User: The target is bacterial 7,8-dihydroneopterin aldolase.

Target sequence: MTVFVRGLEVAAGIGVYDHEQGRLQRLVIDVTLEMTPAPIERLGDTINYETVAEAARAIVAEGHIGLVETFAERLALAMLKDARVRRCAVRIEKPGALGGEAVPGCELVLAR

Starting minibinder: MSLTRIWRFFLRRPDRPDEYVEVNDEEFREGLAVYQEAKRRGLRLSMAEIFVRLAREGRISAASVRVPSASQ

Modelled complex:
Amino acid sequence: MTVFVRGLEVAAGIGVYDHEQGRLQRLVIDVTLEMTPAPIERLGDTINYETVAEAARAIVAEGHIGLVETFAERLALAMLKDARVRRCAVRIEKPGALGGEAVPGCELVLAR
Amino acid sequence: MSLTRIWRFFLRRPDRPDEYVEVNDEEFREGLAVYQEAKRRGLRLSMAEIFVRLAREGRISAASVRVPSASQ
Repeated sequence: MTVFVRGLEVAAGIGVYDHEQGRLQRLVIDVTLEMTPAPIERLGDTINYETVAEAARAIVAEGHIGLVETFAERLALAMLKDARVRRCAVRIEKPGALGGEAVPGCELVLAR
Repeated sequence: MSLTRIWRFFLRRPDRPDEYVEVNDEEFREGLAVYQEAKRRGLRLSMAEIFVRLAREGRISAASVRVPSASQ
């Protein structure tokens, strides 16, 4: 079973450069989860958009993070705390980081 | 239980397919070292920009780089 969360936006303290300190930046996050299929894991009993959004907001609440790659890693590991998650892909974009023409980003895939 | 770990880095542009680079752990550590040196020298580059540049220049020693084809 695959769960998709697309276009989750958070305002996060992110970045290693002096001009990035003390302000929030918009991150656009996509999460893909491959989960163990089981009858009792029907849609109402599984991870959904709200589960992922809460995990992302919890990471924002922990404070400023230097690298967006660290944010992606923390979010992917948080999803993998649920033993039903076999594979987690976290894709994060930092719109406007390069003046709006190109949007840089990373994706981390973690799998059991 | 160990986790398999794959990093991808990309620059997304309007009206173009995403350009991305897939790297393993060794390549990630190499690129991170380049990033840290660039930062020490006052350059403002993202990790994505560094990996895309290294891949285009053929400087990543593990050739598992993937760049999507241009739109057909």

The structures and binding outcomes here are predictions, with no measurements behind them.

The first step is P14S/F28N/E49L. Binder Pro14 and Phe28 graze target Glu101 and Glu69 respectively, and binder Glu49 rests on target Leu98. Is predicted binding increased, decreased or unchanged?

Advisor: Greatly decreased, so the starting design remains the baseline. No reliable bound structure emerges. Losing a rigid proline or a bulky helix residue might unsettle the binder, but the substitutions cannot be separated.

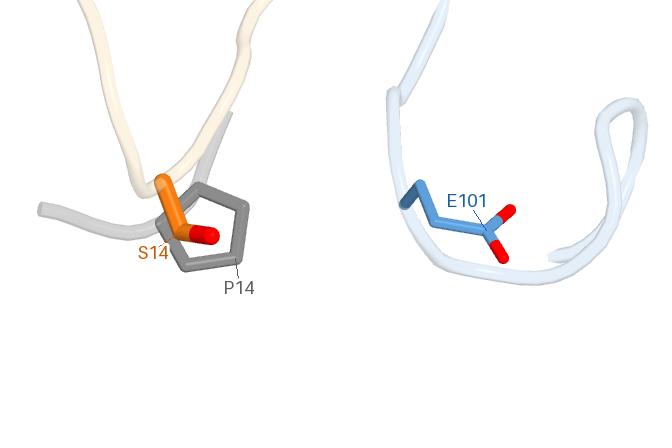
P14S near target Glu101, with the old side chain gray, the new one orange and target residues blue. Only one of the repeated predictions is pictured each time, with dashes for its possible hydrogen bonds; a bond that most other predictions lack is treated as absent in the text.

User: In the binder's first strand, Arg5 forms a salt bridge with target Glu73, and Phe10 lies against target Arg91, Glu93, Gly105 and Cys106. True or false: R5E/F10D would cost predicted binding.

Advisor: True, and heavily, leaving no dependable pose. Both new acids would face target glutamates, so repulsion and lost aromatic packing are plausible causes.

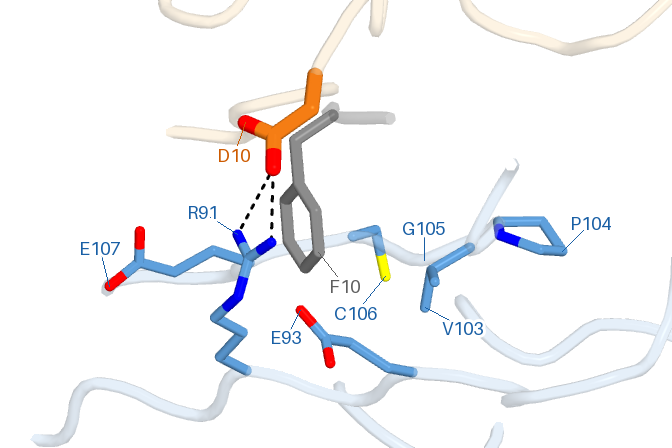
F10D with target Arg91, Glu93 and Val103 through Glu107.

User: Binder Arg8 pairs with target Glu107, Phe9 meets target Glu69 and Cys106, and loop residue Arg44 touches target Tyr17 and His19. Is R8W/F9H/R44K predicted to be better, worse or the same?

Advisor: Far worse, with the binder's placement uncertain. Giving up a salt bridge and making a packing residue more polar may both weaken the strand's hold.

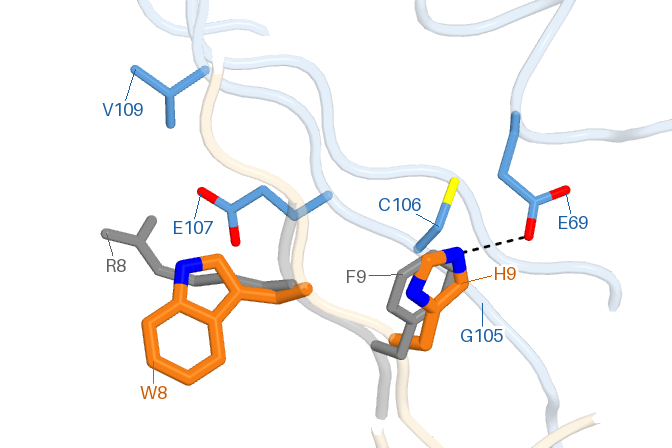
R8W and F9H with target Glu69, Gly105, Cys106, Glu107 and Val109.

User: Does modelled binding get worse or better with E49Q/S71D? Binder Glu49 touches target Leu98, while Ser71 has no lasting contact.

Advisor: Most likely neither, so the baseline stays. Gln49 still touches the leucine and Asp71 stays free, suggesting that position 49 needs no charge.

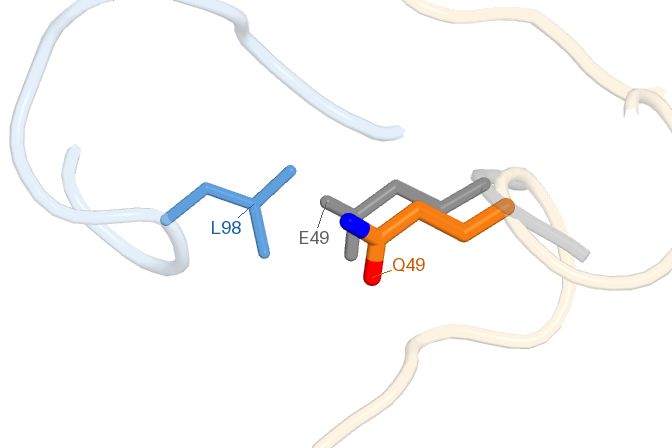
E49Q beside target Leu98.

User: Binder Thr4 bonds through its backbone to target Ala111, Trp7 covers target Glu69 and Leu108, Arg8 pairs with target Glu107, and Leu11 meets target Pro104. What is the expected effect of T4L/W7H/R8N/L11W?

Advisor: It is expected to diminish binding sharply, and no trustworthy pose results. Shrinking the tryptophan, removing the salt bridge or crowding the proline could each disturb this strand.

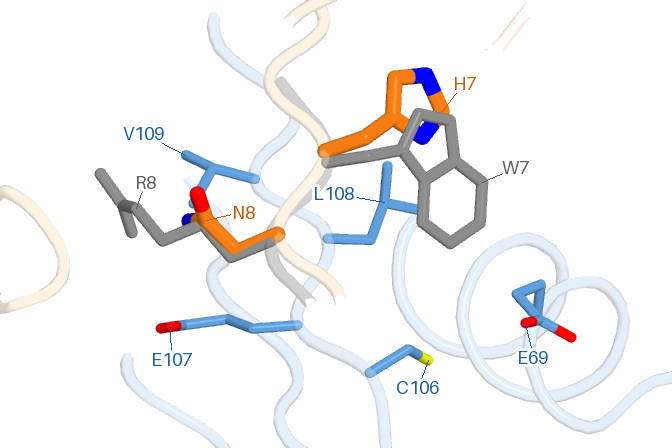
W7H and R8N with target Glu69 and Cys106 through Val109.

User: Binder Leu43 hydrogen-bonds through its backbone to target Tyr17, and Met47, in the second helix, touches target Glu69. Does L43Y/M47F raise, lower or preserve predicted binding?

Advisor: It lowers it. Phe47 keeps its contact, but Tyr43 loses the bond and binder Arg44 leaves target His19. The larger rings may displace the loop.

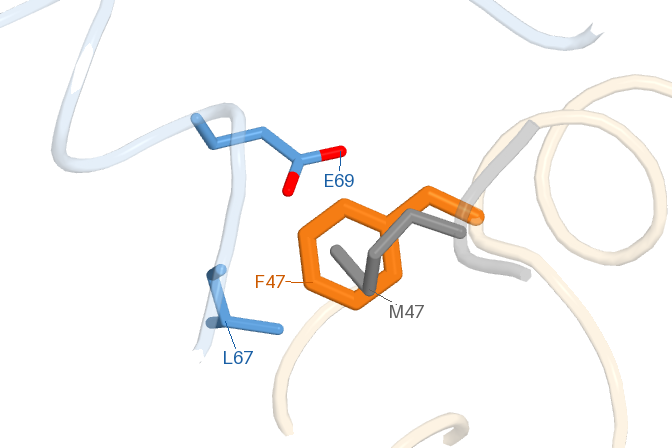
M47F with target Leu67 and Glu69.

User: Binder Arg13 touches target Ala102, Arg44 meets target Tyr17 and His19, and Glu49 meets target Leu98. Classify the predicted effect of R13Y/R44E/E49Q.

Advisor: Binding increases, making this the baseline. All those contacts persist, and Glu44 adds a hydrogen bond to target His19, despite the nearby negative charge of target Glu20. Binder Arg8, Phe28 and Ser46 gain packing on target Glu107, Glu69 and Pro104 respectively. The added contacts may help, though no substitution is isolated.

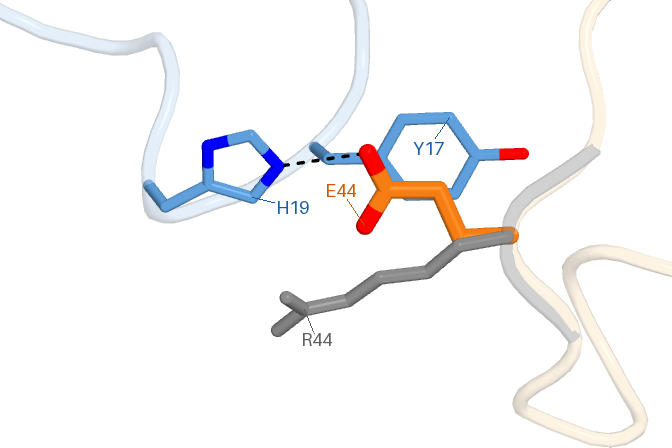
R44E with target Tyr17 and His19.

User: Binder Phe9 touches target Glu69 and Cys106, Tyr13 touches target Ala102, and Lys39 touches target Val16 and Tyr17. True or false: F9L/Y13R/K39A would cost predicted binding.

Advisor: False; binding is about level, and the baseline stands. Leu9 loses target Cys106, Ala39 loses target Val16, and Arg13 keeps its contact. New packing elsewhere, including binder Leu32 on target Leu67, may compensate.

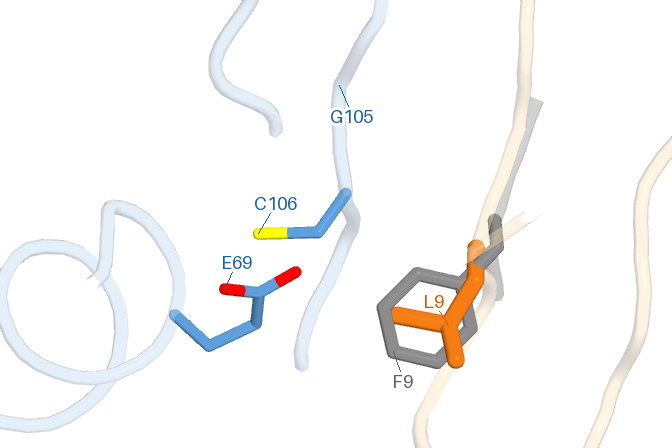
F9L with target Glu69, Gly105 and Cys106.

User: Binder Phe28 rests on target Glu69, and Ser64 has no stable contact. Is F28Y/S64V better, worse or the same for predicted binding?

Advisor: Better, and both substitutions join the baseline. Tyr28 only brushes the glutamate, Val64 stays off the target, and binder Leu11 gains target Ala102. These small shifts do not readily explain the gain.

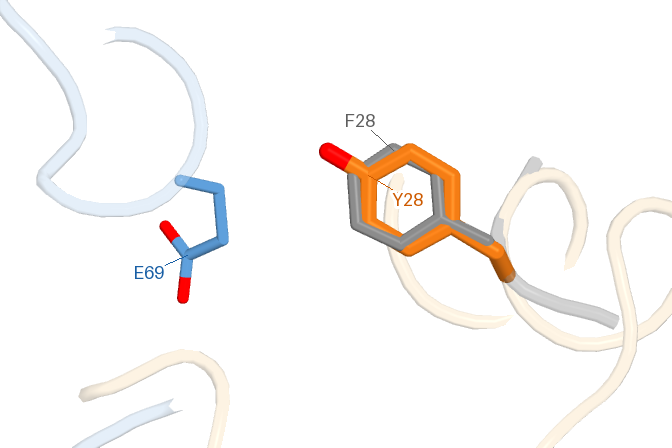
F28Y beside target Glu69.

User: Binder Met1 touches target Arg112, Ile6 pairs backbones with target Val109, Tyr13 meets target Ala102, and Glu44 bonds to target His19. Which way does modelled binding go with M1D/I6K/Y13F/E44Q?

Advisor: It gets much worse. Asp1 loses its contact, and Gln44 leaves the histidine and only skims target Tyr17. Lys6 and Phe13 keep their predecessors' contacts. The loosened loop may contribute, as may a charge replacing the strand-favoring isoleucine.

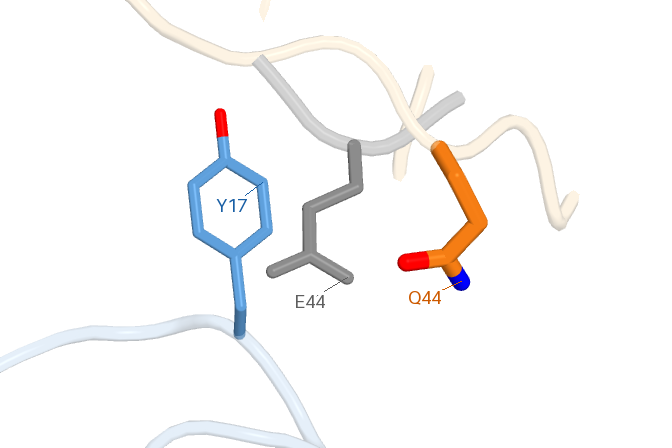
E44Q near target Tyr17, with the old binder overlaid on the new pose.

User: Binder Pro14 grazes target Gly100 and Glu101, Glu44 holds target Tyr17 and His19, and Gln49 touches target Leu98. What is expected of P14H/E44T/Q49V?

Advisor: Much weaker predicted binding. His14 brushes target Glu101, Thr44 moves to target Leu98, and Val49 loses contact. Binder Leu45 also gives up its backbone bond to target Tyr17, suggesting that the loop has slipped from its site.

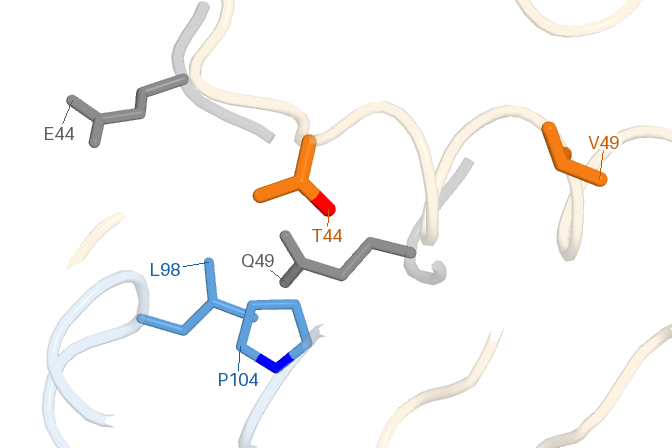
E44T and Q49V with target Leu98 and Pro104, the old binder overlaid on the new pose.

User: Binder Tyr13 meets target Ala102, Tyr35 in the first helix covers target Val16 and Leu67, and Glu44 bonds to target His19. Does Y13F/Y35F/E44R raise, lower or preserve predicted binding?

Advisor: It roughly preserves it, leaving the baseline in place. Phe13 keeps its contact, Phe35 adds target Tyr17, and Arg44 also bonds to the histidine. Reaching that residue may matter more than the sign of the charge.

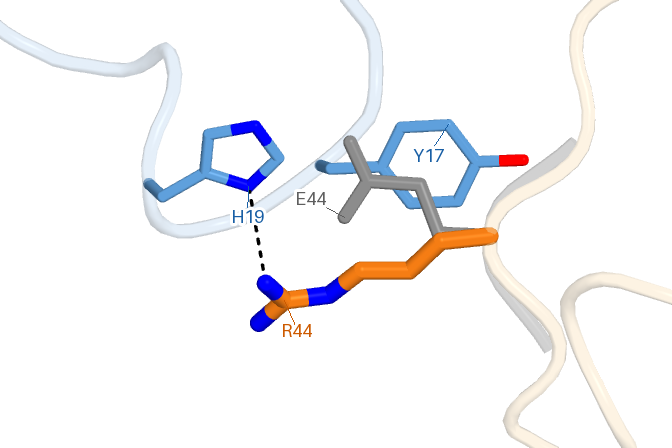
E44R with target Tyr17 and His19.

User: Binder Ser2 skims target Ala111 and Arg112, Tyr35 covers target Val16 and Leu67, Ser46 touches target Pro104, and Ser61 is free. How would you classify predicted binding for S2P/Y35F/S46T/S61D?

Advisor: Increased, giving a new baseline. Phe35 adds target Tyr17, Thr46 stays on the proline, Pro2 grazes target Ala111, and Asp61 remains free. Phenylalanine plausibly suits this hydrophobic patch, but it also appeared in the previous, neutral step, so credit is uncertain.

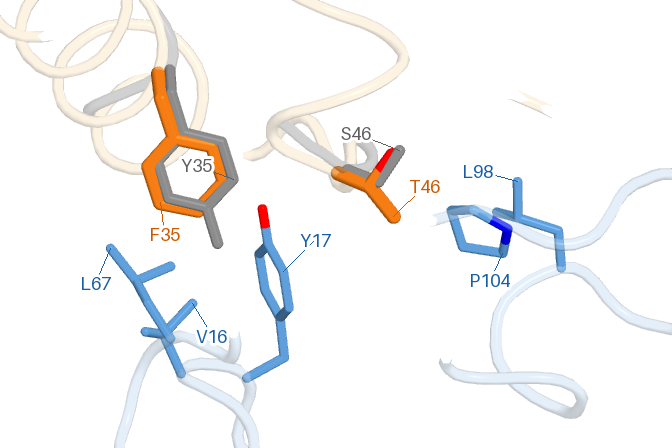
Y35F and S46T with target Val16, Tyr17, Leu67, Leu98 and Pro104.

User: Binder Arg5 and Arg8 pair with target Glu73 and Glu107, Phe10 lies against target Arg91 and Glu93, and Pro14 grazes target Gly100 and Glu101. True or false: R5F/R8A/F10Y/P14L would cost predicted binding.

Advisor: True, so it is dropped. Phe5 packs against target Glu73, Leu108 and Leu110, and Tyr10 hydrogen-bonds to target Arg91 and Glu93. However, Ala8 keeps only its backbone pairing and Leu14 loses contact. The lost salt bridges may outweigh the gains.

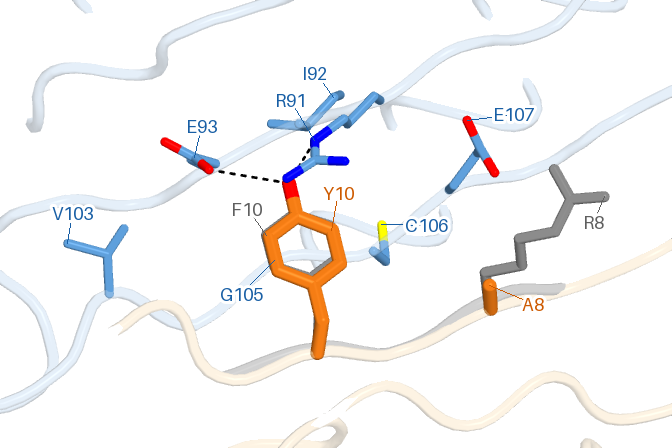
F10Y and R8A with target Arg91 through Glu93, Val103 and Gly105 through Glu107.

User: Binder Arg12 forms a salt bridge with target Glu93, Phe35 covers the hydrophobic patch, Leu45 bonds to target Tyr17, and Thr46 touches target Pro104. Is R12N/F35E/L45F/T46M predicted to be better, worse or the same?

Advisor: Worse. Asn12 retains only backbone pairing with target Val103, and Glu35 trades its packing for a hydrogen bond to target Tyr17. Phe45 keeps its bond and Met46 spreads onto target Lys94, Ala97 and Leu98, apparently too little to offset those losses.

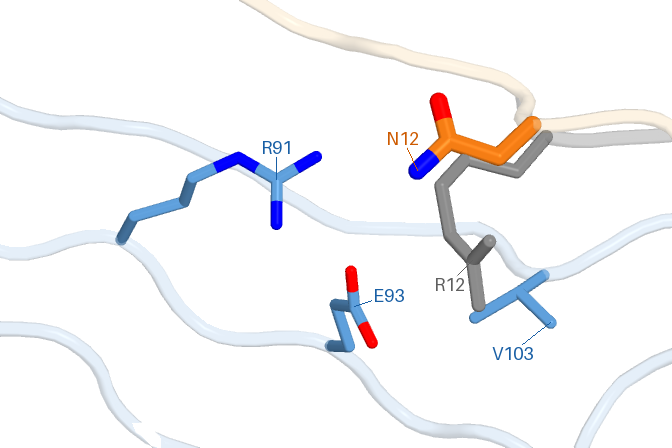
R12N with target Arg91, Glu93 and Val103.

User: Binder Leu3 touches target Leu80 and Arg112, Phe35 covers the same patch, Leu45 bonds to target Tyr17, and Gln49 meets target Leu98. Does modelled binding get worse or better with L3F/F35A/L45Y/Q49H?

Advisor: Worse, most likely. Phe3 adds target Leu77, Leu110 and Ala111, while Tyr45 and His49 keep the old contacts. Ala35 loses the patch, a plausible cause, though this step and the previous one also share a bulkier residue 45 and lose binder Ala48's contact with target Pro104.

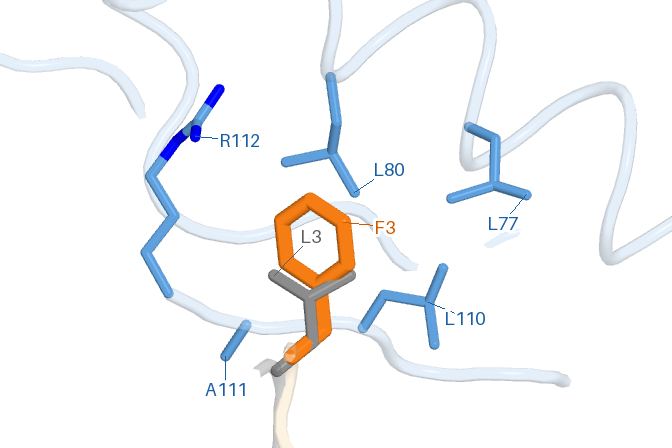
L3F with target Leu77, Leu80 and Leu110 through Arg112.

User: Binder Val23, Phe51 and Arg56 make no lasting target contact. What is the expected effect of V23L/F51V/R56K?

Advisor: Essentially no effect on predicted binding, so the baseline holds. The replacements also stay off the interface, which probably explains the tolerance.

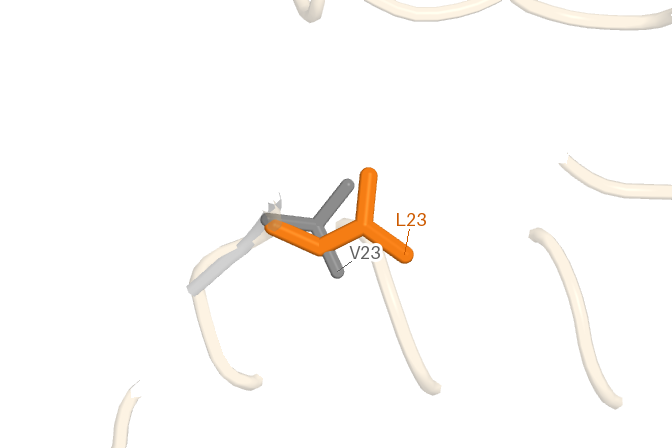
V23L, with no target residue near enough to draw.

User: Which design is best overall?

Advisor: The one carrying S2P/R13Y/F28Y/Y35F/R44E/S46T/E49Q/S61D/S64V. It is predicted to bind far better than the start, with a confidently modelled interface.

Final sequence: MPLTRIWRFFLRYPDRPDEYVEVNDEEYREGLAVFQEAKRRGLELTMAQIFVRLAREGRIDAAVVRVPSASQ

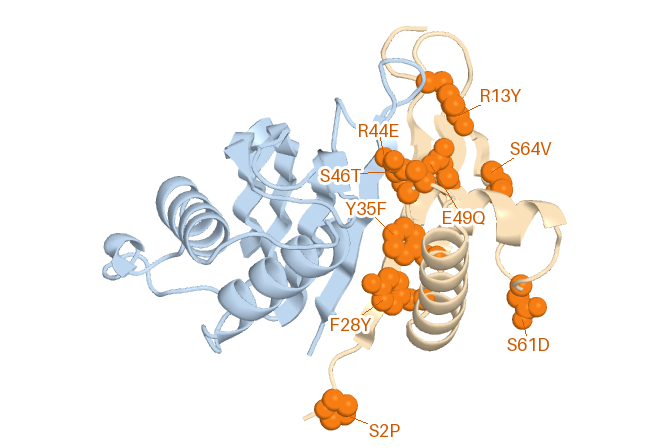
The final complex, with the target pale blue, the binder pale orange and changed side chains as orange spheres.

User: What does this target want from a binder?

Advisor: The predictions favor a binder strand whose residues 4, 6, 8, 10 and 12 pair backbones with target Ala111, Val109, Glu107, Gly105 and Val103. Arginines at binder positions 5, 8 and 12 match target Glu73, Glu107 and Glu93. Trp7, Phe10 and a hydrophobic residue at 9 supply packing.

They also favor an aromatic residue at binder position 35 over target Val16, Tyr17 and Leu67, and a long polar side chain at 44 that reaches target His19, as glutamate and arginine do.

Because substitutions came in groups, the cautions are inferences: avoid removing the strand's salt bridges, placing acids opposite target glutamates, making position 35 small or charged, or crowding the binder loop around 43 to 47. Extra contacts alone do not ensure better predicted binding.